Side-chain swaps in a minibinder against a bacterial GP-PDE domain-containing protein

The target was a bacterial GP-PDE domain-containing protein.

Target sequence: MKLISHRGNTSGPAPEQENSPSYIKEALDMGYDVEIDVWNINGSWFLGHDDPCYEIDFKFLNHAKLLCHAKNLAALDKMLAHTNIHCFWHQEDHYAITSEGYIVSYPGYEVTNRTICMKPELARPNLDCHGICSDYIALFRTKVEEPKGVGFNETR

Starting minibinder: SKRALVYQFFRNLLAALLEVADEEGGDEDDKEDALYLVARFYEPNEDSDELDDDVFDDILEELAELFKNRPGLRRRLLRRARKAIRRFRRQQR

The two are predicted to dock like this:
Amino acid sequence: MKLISHRGNTSGPAPEQENSPSYIKEALDMGYDVEIDVWNINGSWFLGHDDPCYEIDFKFLNHAKLLCHAKNLAALDKMLAHTNIHCFWHQEDHYAITSEGYIVSYPGYEVTNRTICMKPELARPNLDCHGICSDYIALFRTKVEEPKGVGFNETR
Amino acid sequence: SKRALVYQFFRNLLAALLEVADEEGGDEDDKEDALYLVARFYEPNEDSDELDDDVFDDILEELAELFKNRPGLRRRLLRRARKAIRRFRRQQR
């Protein structure tokens, strides 16, 4: 299961740091995938949830562990032209599809093994899914990495 | 900013509840319960400059119900939640 930091958060929301390039790099360095909010405004690229906040070079998006949430049509269109960028469009729909064929679920909706569950902290999904994207991803890493009842049959 | 105080309250509340769970021998389900409570109250208030007294009463009421079958843990969680609420009220003035 992929553990995806929401906007660079690991231990809760941090509105003043979310989507900043340095904050995202910190989450990547901790071993998380990262979901980021991406804008294209007149050919320039920005990160930010409600508004474009942090101007970036387009090469920033060329990273295997980034999941790029397009915030406007121009960003989506241009990212889809690059097969090495994993991107998607999602607003309020129960489900969306990513450029790599995964399902993104709105919080509180059913999940499958192909689903990335958004904000599992809001609805307690079955964690038998492709990945989770959370502001509290460090708490979920602890839960996943400490499985119960495993120690008596591991002889190999 | 007042908005910063609101998010800091919820961040402090979660940290306090998780600390109590660790101290009282709570498991990962207890921590998940605390996370669900805090996240569900934070989400509708993430853009707010202030919190109404009704929000605090609802937090305490839901926390008490959520841990009703673990009275020792519940008592410690409620004590820490009330402490966080008092701290926030002083800062909001």

All structures and effects on binding described here were computed, not measured.

The first step changed the binder's tyrosine 36 to glutamine, and the variant was dropped, with much weaker predicted binding. In the starting design this tyrosine, on helix 2, lay against the target's Leu122 and Arg124. With glutamine the binder could not be placed reliably, suggesting that a flexible amide was a poor substitute for the broad ring. The starting design remained the parent.

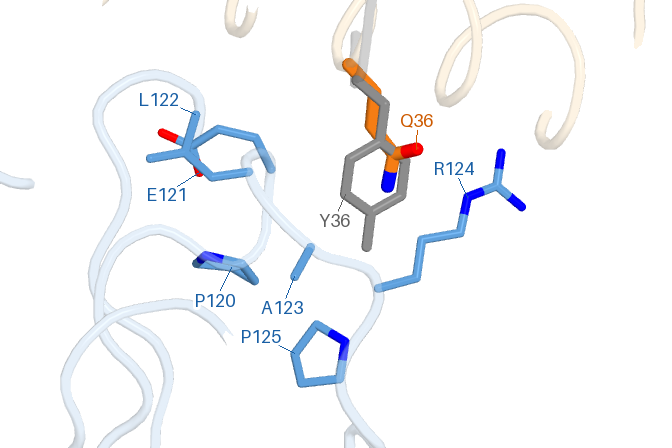
Tyrosine 36 to glutamine, with the old side chain in gray, the new one in orange and target residues, including Leu122 and Arg124, in blue. Here and below, any dashes link polar atoms that lie close in one sampled model; only those that persist from model to model count as bonds in the text.

For the glutamate 32 to methionine variant, predicted binding improved greatly. The binder's Glu32, on helix 2, had formed a salt bridge with the target's Lys143. Methionine stayed in contact with that lysine and also reached the target's Leu139 and Phe140, so the gain probably came from covering this hydrophobic patch. Meanwhile the binder's Asp29 took over the bridge to Lys143, and its Glu28 met the target's Glu146. Binder Tyr36 lost touch with target Leu122, and binder Glu43 lost its salt bridge to target Lys119. This variant became the parent.

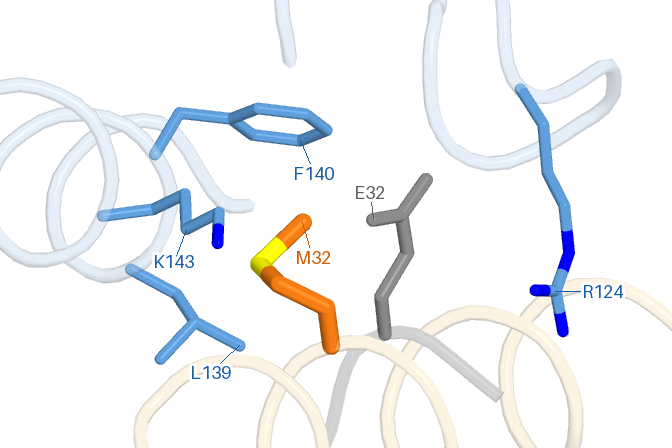
Glutamate 32 to methionine, with the target's Arg124, Leu139, Phe140 and Lys143.

Swapping the binder's lysine 31 to asparagine had essentially no effect on predicted binding. The lysine, on helix 2, had rested against the target's Leu139, whereas the shorter asparagine found no lasting partner. That contact seemed dispensable, and the parent was kept.

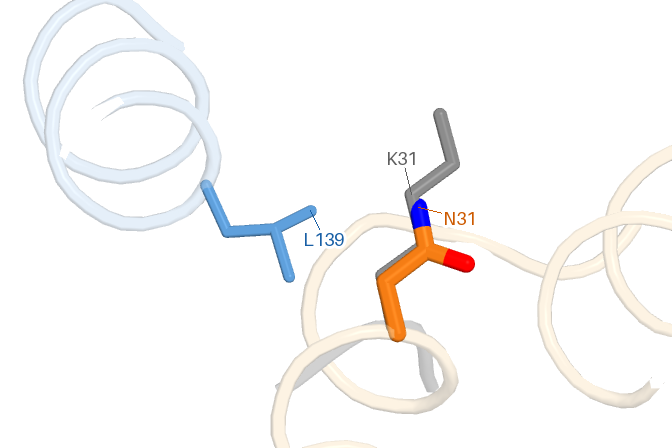
Lysine 31 to asparagine, beside the target's Leu139.

The variant taking the binder's tyrosine 36 to aspartate was dropped, being predicted to bind far worse. In the parent the ring leaned on the target's Glu121 and Arg124, but the variant gave no dependable model of the complex. An acid might in principle pair with the arginine, but aspartate offered much less surface and may also have been repelled by the glutamate.

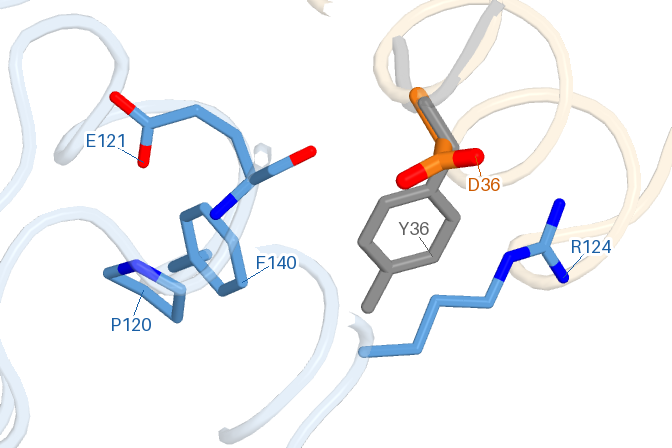
Tyrosine 36 to aspartate, overlaid on the parent's pose, with the target's Pro120, Glu121, Arg124 and Phe140.

For the glutamate 28 to tyrosine variant, modelled binding stayed about the same. The binder's Glu28, on helix 2, had touched the target's Thr142 and Glu146. Tyrosine lay against the target's Thr142 and Lys143 and hydrogen-bonded to the backbone of its Leu139. However, the binder's Met32 lost its own contact with Lys143, so gains and losses may have cancelled. The swap was not carried forward.

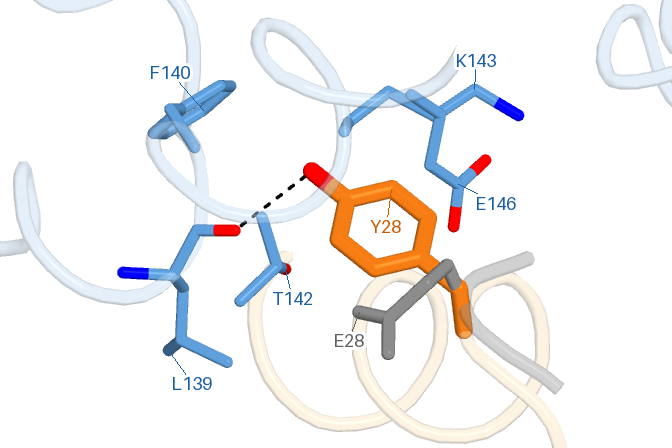
Glutamate 28 to tyrosine, with the target's Leu139, Thr142, Lys143 and Glu146.

Changing arginine 11 to phenylalanine, on the binder's helix 1, weakened predicted binding. The arginine had sat against the target's Gly12 and hydrogen-bonded to the backbone of both Gly12 and Pro13. Phenylalanine, with no side-chain donor for that loop's carbonyls, only grazed the target's Ser11. The binder's Tyr7 picked up a hydrogen bond to the Pro13 backbone, apparently too little to compensate, and the arginine stayed.

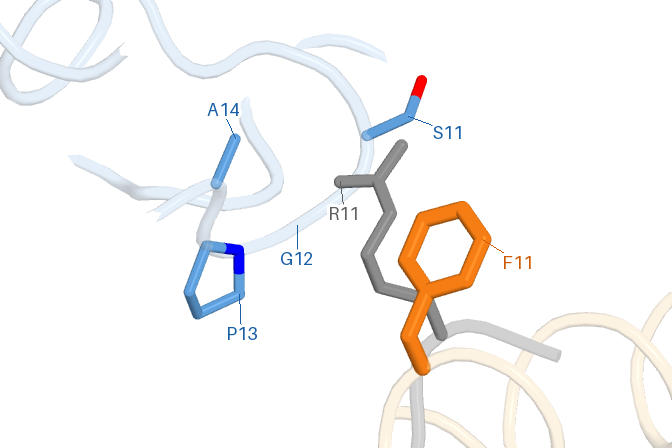
Arginine 11 to phenylalanine, by the target's Ser11, Gly12, Pro13 and Ala14.

The tyrosine 42 to isoleucine variant was set aside, with weaker computed binding. The tyrosine, on the binder's helix 2, had rested on the target's Pro13, and aromatic rings generally pair well with proline. Isoleucine gave up that contact and merely brushed the target's Tyr136, which probably explained the decline. Elsewhere the target's Arg156 gained a salt bridge with the binder's Asp30 but also came near the like charge of the binder's Arg70.

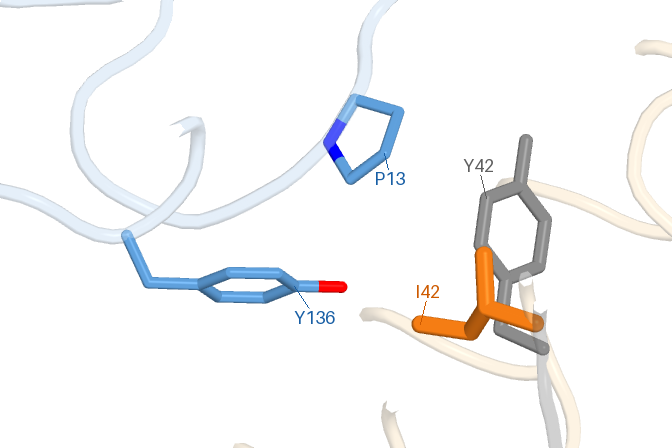
Tyrosine 42 to isoleucine, with the target's Pro13 and Tyr136.

For the leucine 35 to lysine variant, predicted binding deteriorated sharply. The binder's Leu35, on helix 2, had nestled among the target's Glu121, Tyr136, Leu139 and Phe140. With lysine, no trustworthy arrangement of the two chains emerged. Burying a charge in so hydrophobic a site probably cost more than pairing with the glutamate could repay, and the parent stood.

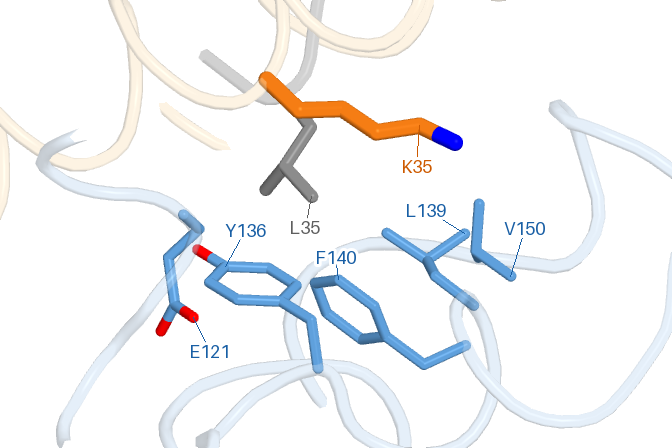
Leucine 35 to lysine, with the target's Glu121, Tyr136, Leu139 and Phe140.

Swapping tyrosine 7 to arginine, on the binder's helix 1, reduced predicted affinity. The tyrosine had lain against the target's Pro15 and hydrogen-bonded to its Glu16. Arginine kept the proline contact but made neither that bond nor a salt bridge, despite its complementary charge. The rigid ring may have been better at holding a donor in place, and it was retained.

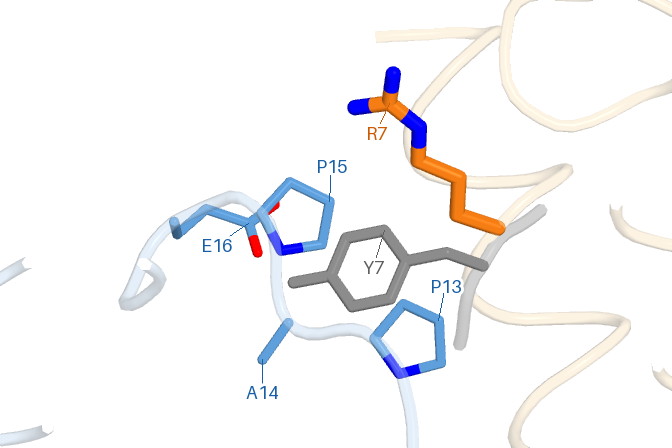
Tyrosine 7 to arginine, alongside the target's Pro13, Ala14, Pro15 and Glu16.

The variant changing the binder's lysine 31 to leucine was dropped, as it was predicted to bind worse. Leucine only skimmed the target's Leu139, where lysine had made fuller contact. Binder Glu28 parted from target Glu146, while binder Ala39 reached target Tyr136 and binder Glu43 regained its bridge to target Lys119. Since asparagine had lost the Leu139 contact without penalty, the contacts did not clearly explain this result.

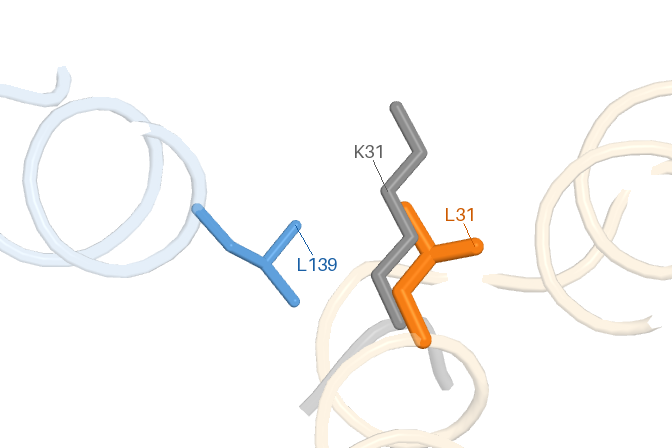
Lysine 31 to leucine, near the target's Leu139.

With the binder's tyrosine 36 changed to lysine, modelled binding fell steeply. Lysine still touched the target's Glu121, but it set a positive charge beside the target's Arg124, where the ring had lain. The binder's Asp33 lost its salt bridge to that arginine, although binder Glu43 again paired with target Lys119. Repulsion probably contributed, but with neutral, acidic and basic replacements all faring badly, the missing ring was the likelier common cause. The parent kept its tyrosine.

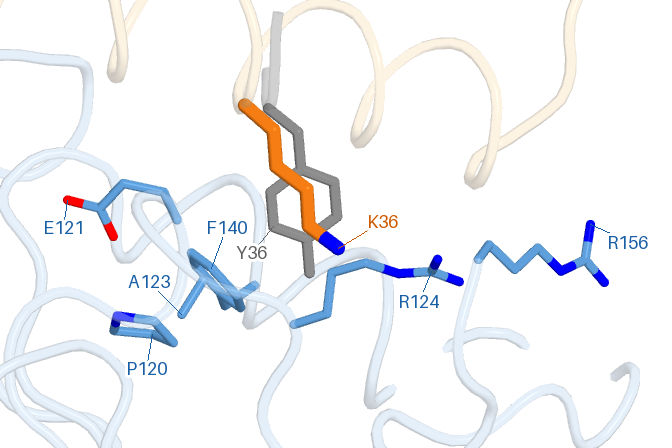
Tyrosine 36 to lysine, with target residues including Glu121 and Arg124.

Changing the binder's arginine 11 to valine greatly weakened predicted binding and was not kept. The binder's position became uncertain, so no new contacts could be read. Like phenylalanine, valine could not supply arginine's hydrogen bonds to the backbone of the target's Gly12 and Pro13, which again suggested a need for a long hydrogen-bond donor.

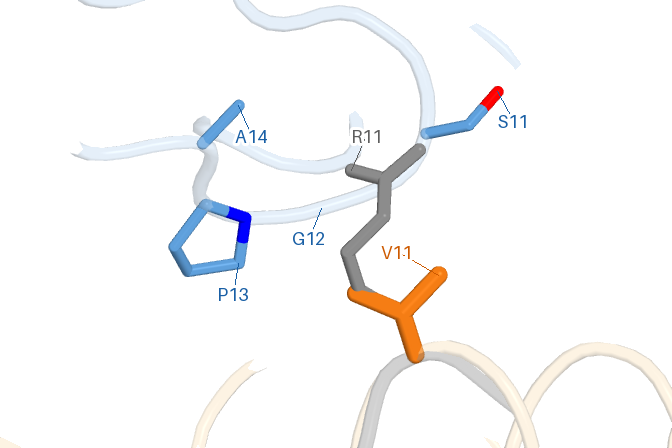
Arginine 11 to valine, overlaid on the parent's pose, with the target's Ser11 through Ala14.

The alanine 39 to tyrosine variant was discarded, with far weaker predicted binding. The alanine, on the binder's helix 2, had touched only the target's Glu121. Tyrosine contacted the target's Lys119, Glu121, Leu122 and Tyr136 and hydrogen-bonded to the lysine. But the binder's Arg11 lost its bonds to the target's Gly12 and Pro13, and binder Glu28 left target Glu146, even as binder Tyr7 settled against Pro13 and bonded to its backbone. The bulky ring probably won its local contacts by disturbing the fit elsewhere.

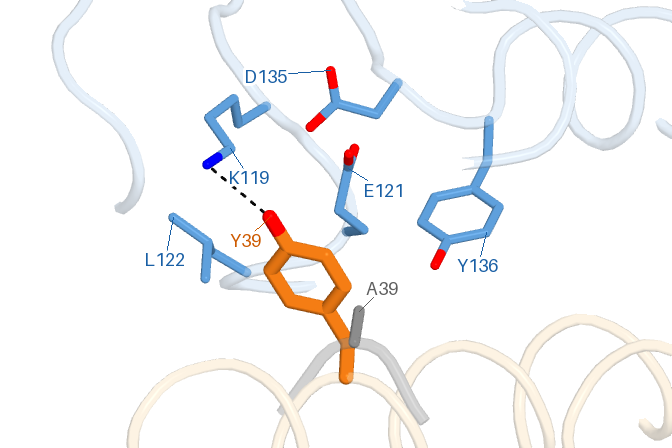
Alanine 39 to tyrosine, among the target's Lys119, Glu121, Leu122 and Tyr136.

For the variant taking the binder's leucine 35 to tryptophan, computed binding was much worse, and the parent stood. No convincing docked structure was found. Tryptophan was probably too large for the space that leucine filled among the target's Glu121, Tyr136, Leu139 and Phe140. Taken with the lysine result, this suggested that both size and hydrophobicity mattered there.

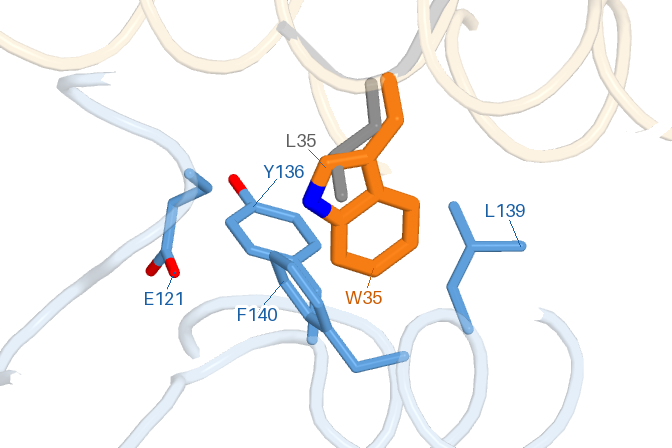
Leucine 35 to tryptophan, overlaid on the parent's pose, with the target's Glu121, Tyr136, Leu139 and Phe140.

Swapping the binder's lysine 31 to tyrosine left predicted binding about where it was. The binder shifted on the target, and the ring met the target's Lys143 instead of Leu139. Binder Asp29 moved its salt bridge from target Lys143 to Arg124, and binder Tyr36 gained the target's Leu122 and Ala123. In exchange, the binder's Glu28 and Met32 lost the target's Glu146 and Leu139, respectively. It looked like an even trade and was not adopted.

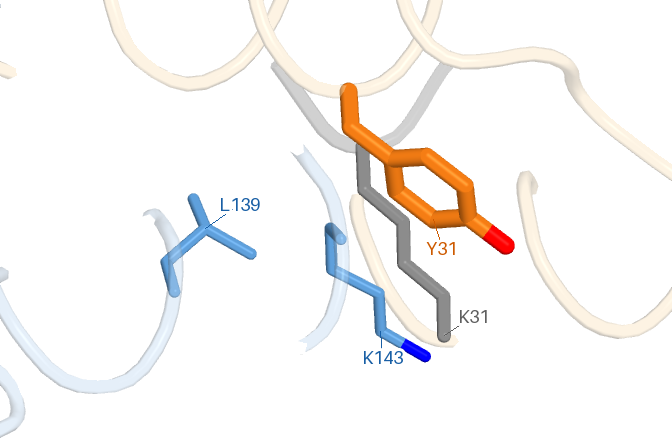
Lysine 31 to tyrosine, with the target's Leu139 and Lys143.

The variant changing the binder's lysine 31 to valine brought neither gain nor loss in predicted binding, so lysine stayed. Valine scarcely reached the lysine's partner, target Leu139, and binder Met32 lost that leucine. Binder Glu28 no longer rested on target Glu146 but sat near its like charge. The bridge from binder Asp29 to target Lys143 broke, while that from binder Glu43 to target Lys119 returned. The contacts did not show why valine was tolerated when leucine was not.

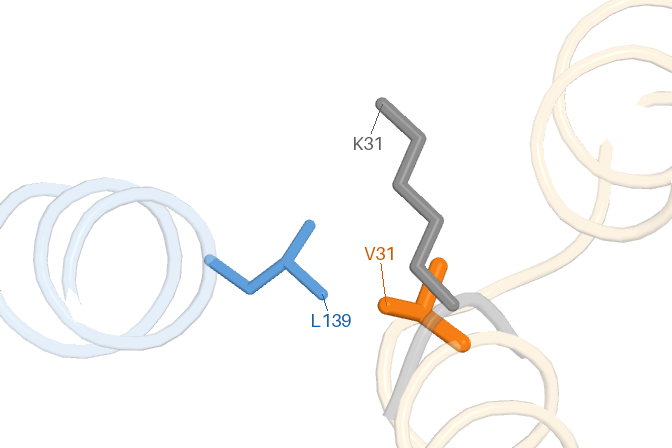
Lysine 31 to valine, next to the target's Leu139.

For the glutamate 28 to isoleucine variant, predicted binding improved, and it became the parent. The binder's Ile28 kept the glutamate's contacts with the target's Thr142 and Glu146 and added Leu139 and Lys143. Removing an acid beside Glu146 may have helped, but tyrosine had done that too without benefit. More likely, isoleucine extended the hydrophobic cover while leaving the binder's Met32 in contact with the target's Lys143.

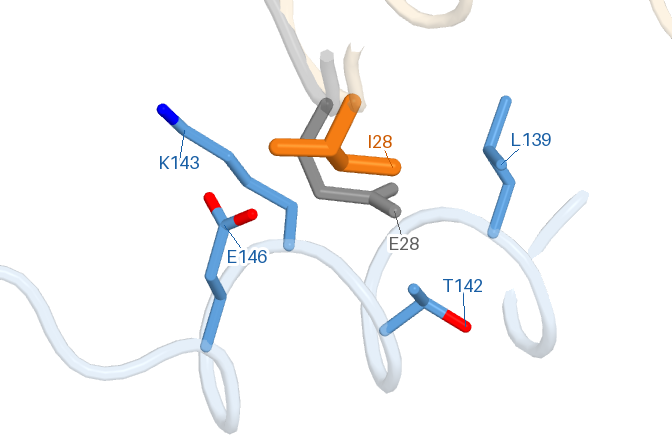
Glutamate 28 to isoleucine, with the target's Leu139, Thr142, Lys143 and Glu146.

The best design overall thus carried two swaps, glutamate 32 to methionine and glutamate 28 to isoleucine. It was predicted to bind far better than the starting design, and its interface was modelled with confidence.

Final minibinder: SKRALVYQFFRNLLAALLEVADEEGGDIDDKMDALYLVARFYEPNEDSDELDDDVFDDILEELAELFKNRPGLRRRLLRRARKAIRRFRRQQR

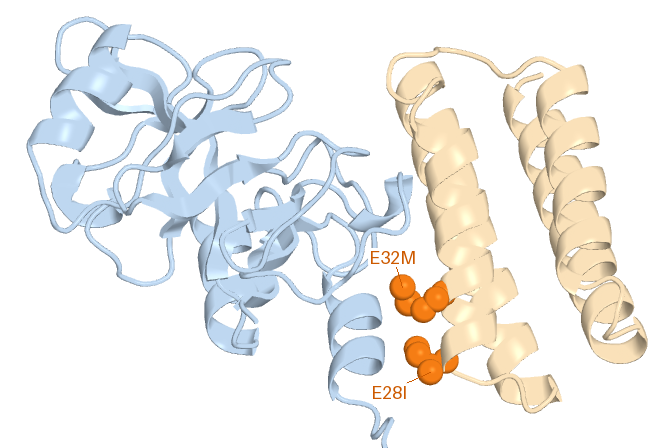
The whole final complex, with the target in pale blue, the binder in pale orange and the changed side chains, Ile28 and Met32, as orange spheres.

Taken together, the predictions favored nonpolar side chains over the target's Leu139, Phe140 and Lys143: methionine at binder position 32, isoleucine at 28 and a leucine at 35, where neither lysine nor tryptophan was tolerated. They favored tyrosine at binder position 36 against the target's Glu121 and Arg124, and small alanine over bulky tyrosine at 39. The target's loop from Gly12 to Glu16 was best served by the binder's Arg11, bonding to its backbone, and by Tyr7 and Tyr42, lying on its prolines. The binder's Asp29 and Asp33 supplied salt bridges to the target's Lys143 and Arg124, though neither was varied, and nothing tried at binder position 31 improved on lysine. The predictions argued against trading the interface tyrosines for non-aromatic residues, replacing Arg11 with a hydrophobic one, or adding bulk where the binder already sat close to the target.